# An antibody Fv against the Nesterenkonia glycerol operon regulatory protein

Target, the glycerol operon regulatory protein from Nesterenkonia: MQSVDRALEILEVIHAHGGQLSLSELATQTGLPAPTAHRLLRTMIAKGYIRQLANRSYCLGEKLILLGEAAAARA

Starting Fv, numbered sequentially along each chain: VH: EVQLVESGGGLIQPGGSLRLSCVVSGFTISKYSMSWIRQAPGKGLEWVSVINNKGQIHYADSVKGRFTISRDSSQNTLYLQMNSLRAEDTAVYYCARVIYGFDAWGQGTLVTVSS VL: DIQMTQSPSPLSASVGDRVTITCQASQDIVNVVNWYQQKPGKAPKLLIHDADRLEAGVPSRFSGSGSGTDFTFTISSLQPEDIATYYCQQNFDYPSTFGGGTKVEIK

In silico complex, binder last:
């Protein structure tokens, strides 16, 4: 349960702060230790929910577009 | 303008207590992580404690159990309650805002612990 | 705890010299390293965050690089106002820790 809450918060924090944040910003904003945030980010990148930019910041990944389209189609 | 102003430092005997205050302006204290950092005379910087925007608290091992960080959002003030003070706690104490690192600092307040 | 080993300390250089300061972390800290300048009697000032990001208003002669365990801070052309002590800091894991500092003096 905690891991799901934390992963969802990472997505929401990125959205709320202009679409990209660094590891240090994500840790600060979520209150997670940076090692914990980093492990979650790597998993979310592997699953397509997060993408790392060339400047090392993190943004929302393409998987969210696909999920959003599926959700919108049922409205 | 972002400002942080520490107060409450002074001369105290070992075993004594002091409470440091840091009044901030230009931002809302509860929306950021806030930290205390100290510097012994002629020495380097040492992180002491943090309280984050979710109210989670961490301490350096050297002060754990003796120091308590807190904040008062209505007065926009950060505190450090220092109990059971030791000579090695002698330092200038800075409060700082935390975004990426310590992006805004106060001027510091000197605590001297000596017999 | 993560140790930050900073070198050199101290450092003497002439105006216009390229100055290089290094920090080595005792474990991988990704890029969560910050650099501070402290002048005598003053609070530290954040110059660079996350290894290579310049803070607003910081002159472009200051730069940083590195990832993992090895980090570098550079002043491309030393100016008289750059006389200060410089500190690296990891903010990757608690407790946050600083390097020992590098006092930069003009010859």
């Amino acid at each position: 349960m905690q891991s799901v809450d934390r992963a969802l918060e990472i997505l929401e924090v990125i959205h709320a702060h202009g679409g990209q944040l660094s590891l240090s910003e994500l840790a600060t904003q979520t209150g997670l230790p940076a090692p914990t945030a980093h492990r979650l980010l790597r998993t979310m990148i592997a699953k397509g929910y997060i993408r790392q930019l060339a400047n090392r910041s993190y943004c929302l990944g393409e998987k969210l577009i696909l999920l959003g389209e599926a959700a919108a189609a049922r409205a | 303008e972002v400002q942080l102003v520490e107060s409450g430092g002074g001369l105290i005997q070992p075993g004594g207590s002091l409470r440091l205050s840091c009044v901030v302006s230009g931002f809302t204290i509860s929306k950021y992580s806030m930290s205390w950092i100290r510097q012994a005379p002629g020495k380097g910087l040492e992180w002491v404690s943090v309280i984050n925007n979710k109210g989670q608290i961490h301490y350096a091992d050297s002060v754990k159990g003796r120091f308590t960080i807190s904040r008062d959002s209505s007065q926009n003030t950060l505190y450090l309650q220092m109990n059971s003070l030791r000579a090695e706690d002698t330092a200038v104490y800075y409060c700082a805002r935390v975004i990426y690192g310590f992006d805004a600092w106060g001027q510091g307040t000197l605590v001297t612990v000596s017999s | 705890d993560i140790q930050m080993t900073q070198s050199p300390s101290p450092l003497s250089a002439s105006v216009g010299d390229r100055v290089t300061i290094t920090c080595q972390a005792s474990q991988d800290i990704v890029n969560v390293v910050n650099w501070y300048q402290q002048k005598p009697g003053k609070a530290p000032k954040l110059l660079i965050h996350d290894a290579d990001r310049l803070e607003a208003g910081v002159p472009s002669r200051f730069s940083g690089s590195g990832s993992g365990t090895d980090f570098t801070f550079t002043i491309s052309s030393l100016q008289p106002e750059d006389i200060a002590t410089y500190y690296c800091q990891q903010n990757f894991d608690y407790p946050s820790t600083f390097g020992g500092g590098t006092k930069v003096e003009i010859k």

All structures and binding outcomes here were computed, and none was checked by experiment.

## The target patch around Leu23 and His38

The first variant, light-chain V30L+R53E, was predicted to bind far worse than the starting design, which remained the reference. Light-chain Val30 had rested against target Leu23 and His38, while light-chain Arg53 had hydrogen-bonded to the backbone of target Asn55. The variant could not be placed reliably on the target, so it was unclear whether the longer leucine, the reversed charge or both were responsible.

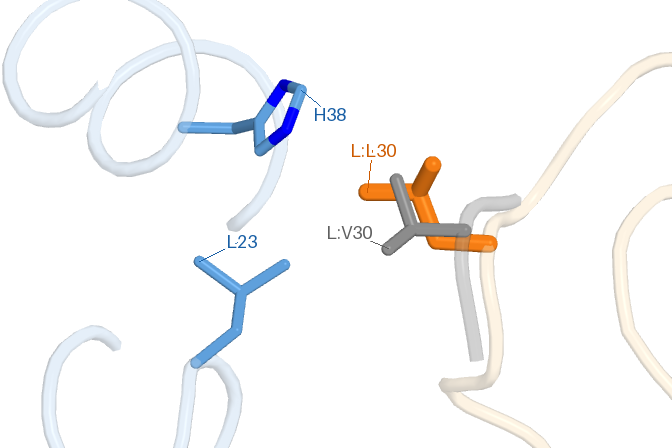
Light-chain V30L beside target Leu23 and His38, with the old side chain gray, the new one orange and target residues blue. Throughout, dashed lines are the polar contacts of just the one model drawn; a bond that most other predictions lack is treated as absent in the text.

Heavy-chain I99R + light-chain F92W was predicted to bind better and became the reference. Heavy-chain Arg99 kept the isoleucine's backbone hydrogen bond to target Thr28 and added a salt bridge to target Glu25. Light-chain Trp92 lay against target Ala34 and Pro35, as phenylalanine had, but reached His38 instead of Leu23. Light-chain Asp93 lost its contact with target Pro35. The new charge pair and the broader ring were both plausible sources of the gain.

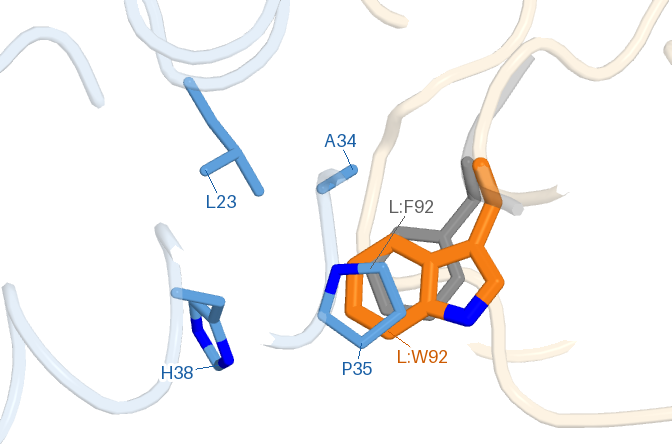
Light-chain F92W with target Leu23, Ala34, Pro35 and His38.

## Around target Asn55 and Arg56

With heavy-chain S33A+N52V + light-chain R53M, the Fv was predicted to bind far worse. Both heavy-chain positions stayed at the fringe of the interface, and light-chain Met53 settled against target Asn55, which arginine had only grazed in this reference. Heavy-chain contacts with target Glu25 and Gln29 were gained, but light-chain Val30 left target Leu23 and light-chain Gly66 lost its backbone hydrogen bond to target Arg56. This mixed exchange did not clearly explain so large a drop.

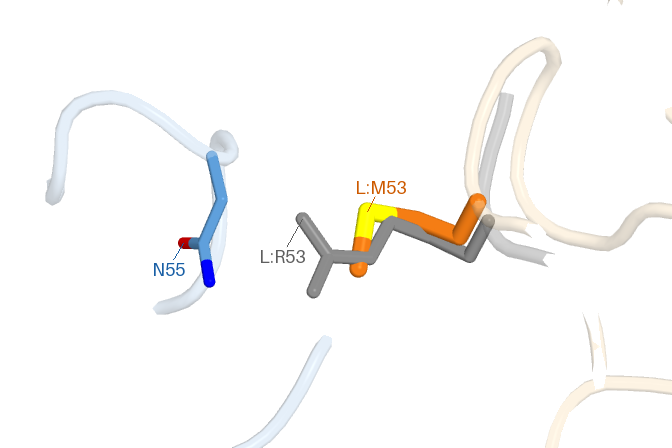
Light-chain R53M next to target Asn55.

Heavy-chain Y32N+Q56D + light-chain N31D was predicted to bind better, and all three mutations were carried forward. Light-chain Asp31 kept the asparagine's packing against target Arg56, a strand residue, and added a salt bridge to it. Supplying an opposite charge with little change in size was the most visible explanation, though it was not tested alone. Heavy-chain residue 32 still had no lasting contact, and heavy-chain residue 56 still only brushed target Gly31.

Elsewhere, heavy-chain Asn52 gained a hydrogen bond to the backbone of target Gly31. In the light chain, Asp50 replaced Gly66 as a backbone hydrogen-bond partner of target Arg56, and Arg53 came close to that like charge.

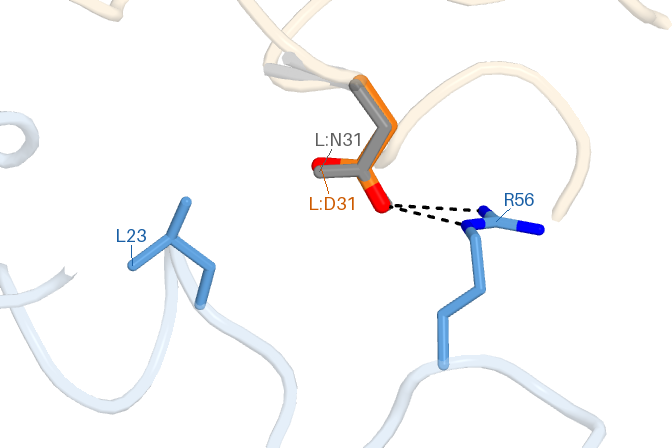
Light-chain N31D with target Leu23 and Arg56.

The next variant, heavy-chain N53A + light-chain D50L+R53Q, was predicted to bind far worse and gave no trustworthy model of the complex. Light-chain Asp50 had hydrogen-bonded to target Ser22 and Ser24, and light-chain Arg53 to target Ser57 and the Asn55 backbone. Heavy-chain Asn53 had bonded to the backbone of target Gln29. Leucine and alanine side chains cannot form such bonds, which may have contributed.

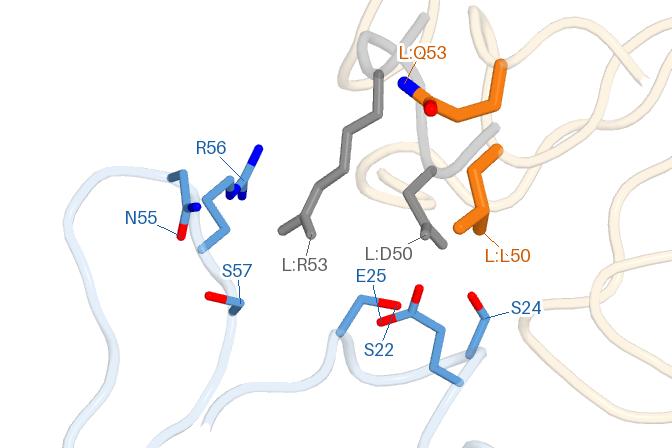
Light-chain D50L+R53Q among target Ser22, Ser24, Glu25, Asn55, Arg56 and Ser57.

Heavy-chain N53Y + light-chain D31W was also predicted to bind far worse. Bulky rings replaced the asparagine that bonded to target Gln29 and the aspartate that paired with target Arg56. Tryptophan could not supply that salt bridge, but the variant's position was too uncertain to show any new contacts.

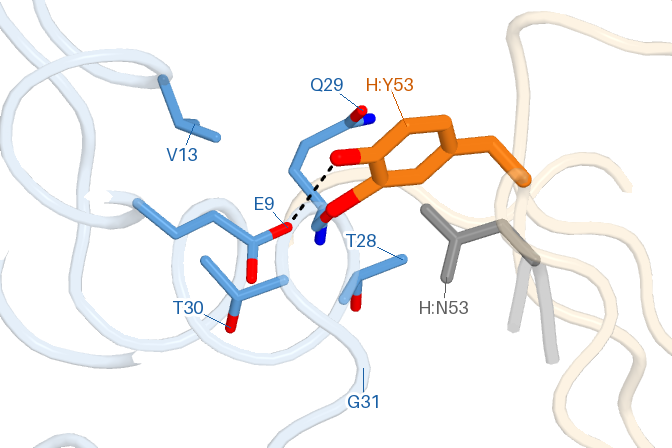
Heavy-chain N53Y near target Glu9, Val13 and Thr28 through Gly31.

The combination of heavy-chain D56H + light-chain D52Q+N91K was predicted to bind worse. Light-chain Gln52 gave up the aspartate's salt bridge to target Arg56, leaning on that residue instead and hydrogen-bonding to the Asn55 backbone. Light-chain Lys91 gained a hydrogen bond to target Thr28, and heavy-chain His56 remained peripheral. The added contacts apparently did not make up for the lost charge pair.

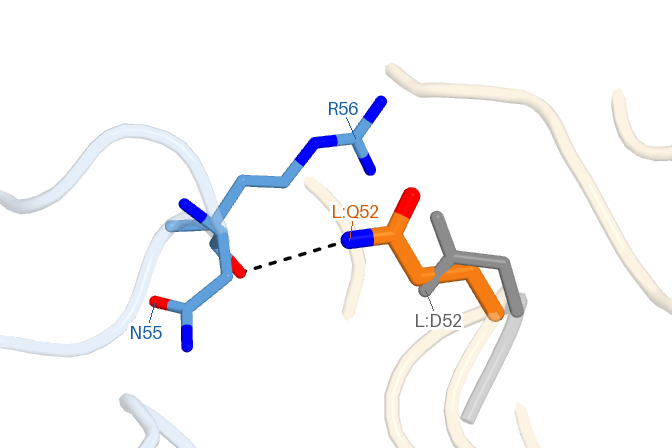
Light-chain D52Q with target Asn55 and Arg56.

## The heavy-chain loops and the target helices

Heavy-chain R99G+Y100F was predicted to bind far worse. Gly99 lost the backbone hydrogen bond to target Thr28, the arginine's only steady contact in this reference, while Phe100 lay against target Glu25 as tyrosine had. Glycine may have made CDR-H3 too flexible, although a role for the missing tyrosine hydroxyl could not be excluded.

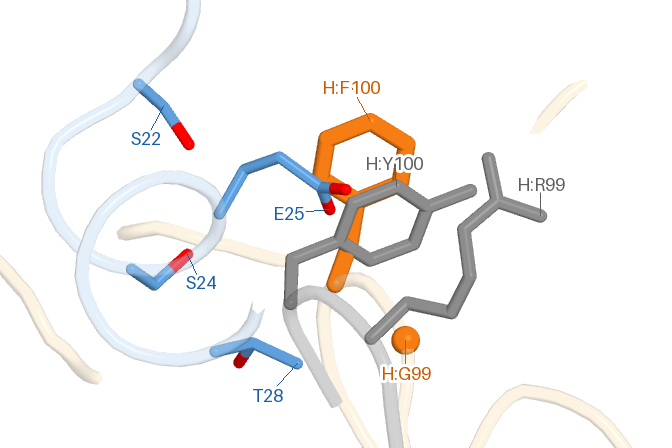
Heavy-chain R99G+Y100F with target Ser22, Ser24, Glu25 and Thr28.

Carrying heavy-chain N53Y + light-chain D31N+D52P, the Fv was predicted to bind far worse. Heavy-chain Tyr53 kept the hydrogen bond to the backbone of target Gln29 and added packing there. However, light-chain Asn31 and Pro52 both lost their salt bridges to target Arg56, a likely cost. Among other shifts, light-chain Asp50 let go of target Ser22 and heavy-chain Lys54 moved off target Thr30.

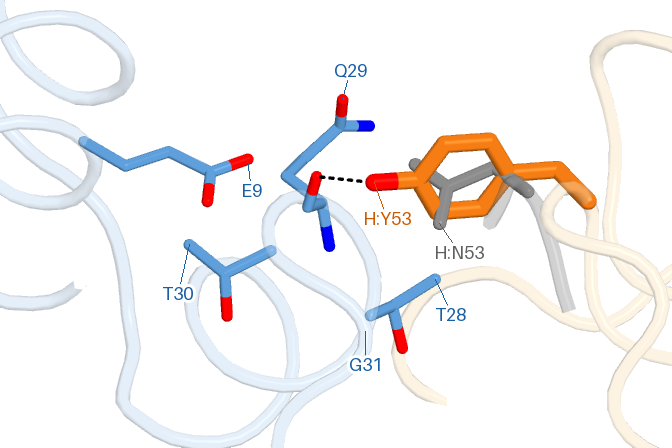
Heavy-chain N53Y beside target Glu9, Thr28, Gln29, Thr30 and Gly31.

Heavy-chain K54Q + light-chain D31Y was predicted to bind far worse, with no dependable placement on the target. Heavy-chain Lys54 had paired with target Glu9 and rested on Thr30, while light-chain Asp31 had paired with target Arg56. The neutral replacements presumably removed an electrostatic anchor from each chain.

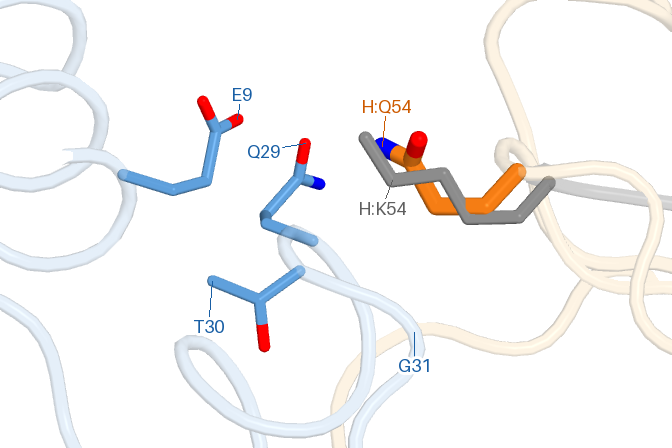
Heavy-chain K54Q with target Glu9, Gln29, Thr30 and Gly31.

Heavy-chain D56S+R99T + light-chain N91D was likewise predicted to bind far worse. Heavy-chain Thr99 preserved the backbone hydrogen bond to target Thr28, heavy-chain Ser56 lost only a glancing contact with target Gly31, and light-chain Asp91 still skimmed target Ala34. The contacts did not account for the result.

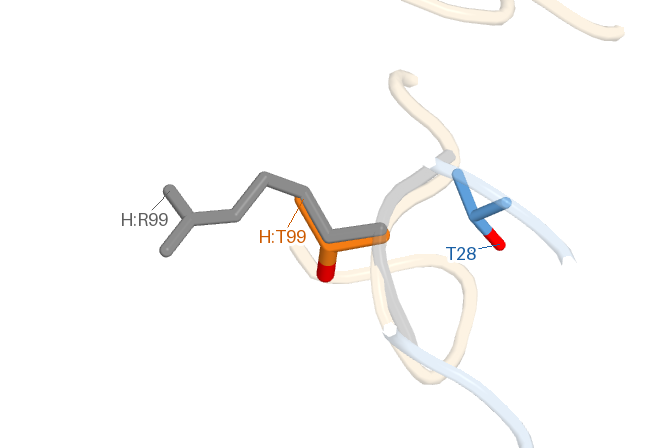
Heavy-chain R99T next to target Thr28.

After heavy-chain K54E+D56E+V98T, the Fv was predicted to bind far worse. Glu54 put a negative charge beside target Glu9, where lysine had formed a salt bridge, and no longer rested on target Thr30. The other two positions stayed marginal. Turning attraction into repulsion was the likeliest cause, though the three mutations were not separated.

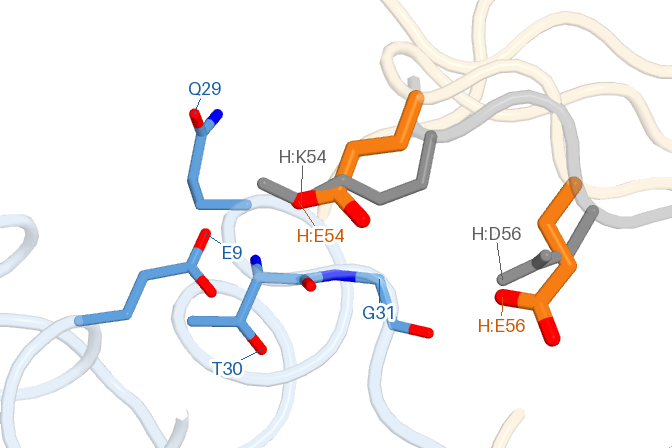
Heavy-chain K54E+D56E near target Glu9, Gln29, Thr30 and Gly31.

## The light-chain loops and neighbouring CDR-H3

Heavy-chain I29V + light-chain V33F+R53K was predicted to bind better and took over as the reference. Light-chain Lys53 kept the hydrogen bond to the backbone of target Asn55 and now nestled against that residue. It lost the bond to target Ser57 and stayed near the like charge of Arg56. Heavy-chain Asn52 also lost its bond to target Gly31. The other two mutated positions had no lasting target contact before or after, so the gain could have come from the lysine's fit, from indirect shaping of the loops, or from both.

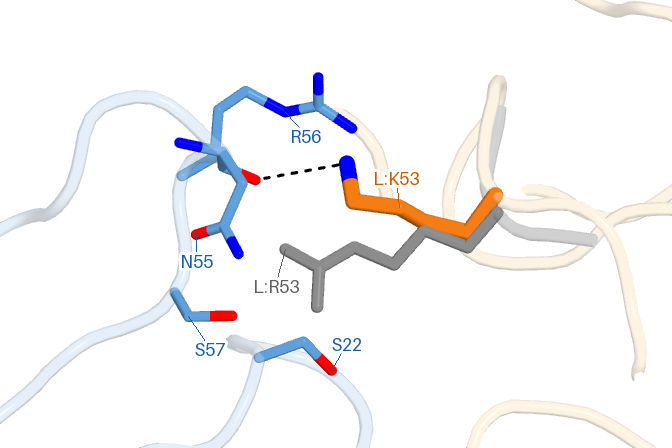
Light-chain R53K with target Ser22, Asn55, Arg56 and Ser57.

Against this reference, heavy-chain R99W + light-chain D31E+D52N was predicted to bind worse. Heavy-chain Trp99 spread over target Glu25, Thr28 and Gln29, but made a hydrogen bond to Glu25 where arginine had again formed a salt bridge. Light-chain Glu31 touched target Arg56 without pairing with it, and light-chain Asn52 had no stable contact. Broader packing seemed a poor substitute for these charge pairs, and glutamate may have been too long to pair as aspartate did.

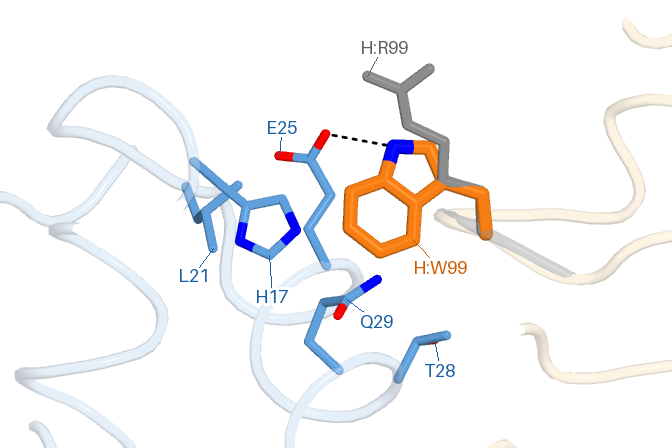
Heavy-chain R99W among target His17, Leu21, Glu25, Thr28 and Gln29.

Heavy-chain Y100Q + light-chain V32Y was predicted to bind far worse. Heavy-chain Gln100 stayed against target Glu25 and added a hydrogen bond to Ser22. Light-chain Tyr32 met target Ser24, Ala27 and Ala34 instead of Leu23, which light-chain Val30 also left. Heavy-chain Arg99 lost its salt bridge to target Glu25. That loss and the reduced hydrophobic cover on target Leu23 may have outweighed the new contacts.

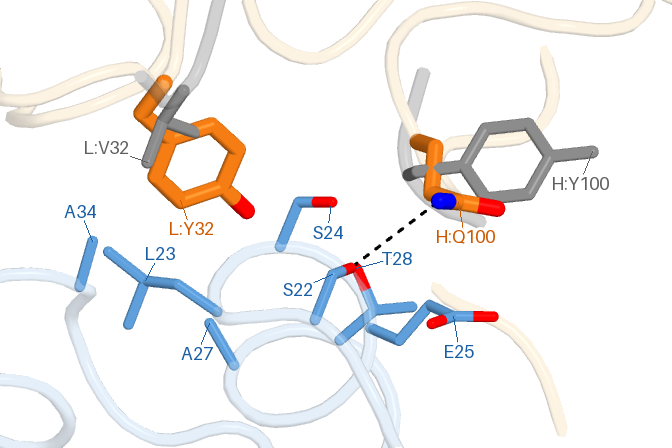
Heavy-chain Y100Q + light-chain V32Y with target Ser22 through Glu25, Ala27, Thr28 and Ala34.

With heavy-chain S33R + light-chain D50L, the Fv was predicted to bind far worse, and its orientation on the target was unresolved. Heavy-chain Ser33 had only grazed target Thr28. Light-chain Asp50 had hydrogen-bonded to target Ser22 and Ser24 despite lying near the acidic Glu25. Both variants containing D50L fared badly, suggesting that those bonds mattered, but neither tested it alone.

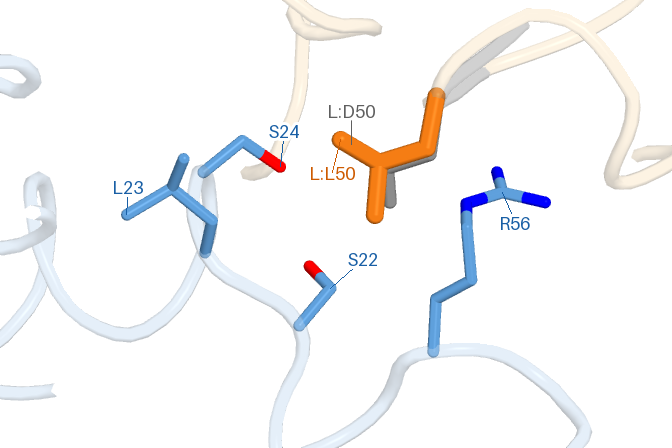
Light-chain D50L, laid onto the earlier design's pose, with target Ser22, Leu23, Ser24 and Arg56.

## The interface as a whole

The best design combined heavy-chain I29V+Y32N+Q56D+I99R with light-chain N31D+V33F+R53K+F92W. It was predicted to bind far better than the start, and its interface was modelled with confidence.

Final Fv: VH: EVQLVESGGGLIQPGGSLRLSCVVSGFTVSKNSMSWIRQAPGKGLEWVSVINNKGDIHYADSVKGRFTISRDSSQNTLYLQMNSLRAEDTAVYYCARVRYGFDAWGQGTLVTVSS VL: DIQMTQSPSPLSASVGDRVTITCQASQDIVDVFNWYQQKPGKAPKLLIHDADKLEAGVPSRFSGSGSGTDFTFTISSLQPEDIATYYCQQNWDYPSTFGGGTKVEIK

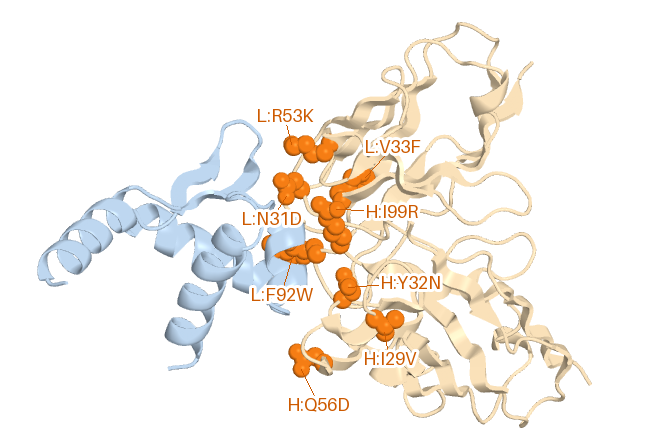
The final complex, with the target pale blue, the binder pale orange and side chains that differ from the start as orange spheres.

The predictions favored matching the target's charges: light-chain Asp31 and Asp52 for target Arg56, heavy-chain Lys54 for target Glu9, and heavy-chain Arg99 for target Glu25. They also favored polar partners nearby, with light-chain Asp50 at target Ser22 and Ser24, light-chain Lys53 at target Asn55, and heavy-chain Asn53 at the target Gln29 backbone.

The preferred packing came from compact hydrophobic side chains, light-chain Val30 and Val32, on target Leu23. Aromatic rings completed it, with light-chain Trp92 across target Ala34, Pro35 and His38, and heavy-chain Tyr100 against target Glu25.

The predictions disfavored neutralizing or reversing the paired charges, placing leucine at light-chain position 50, enlarging the two valines, and trading salt bridges for extra packing. Because every variant carried several mutations, each of these preferences remained an inference from combinations.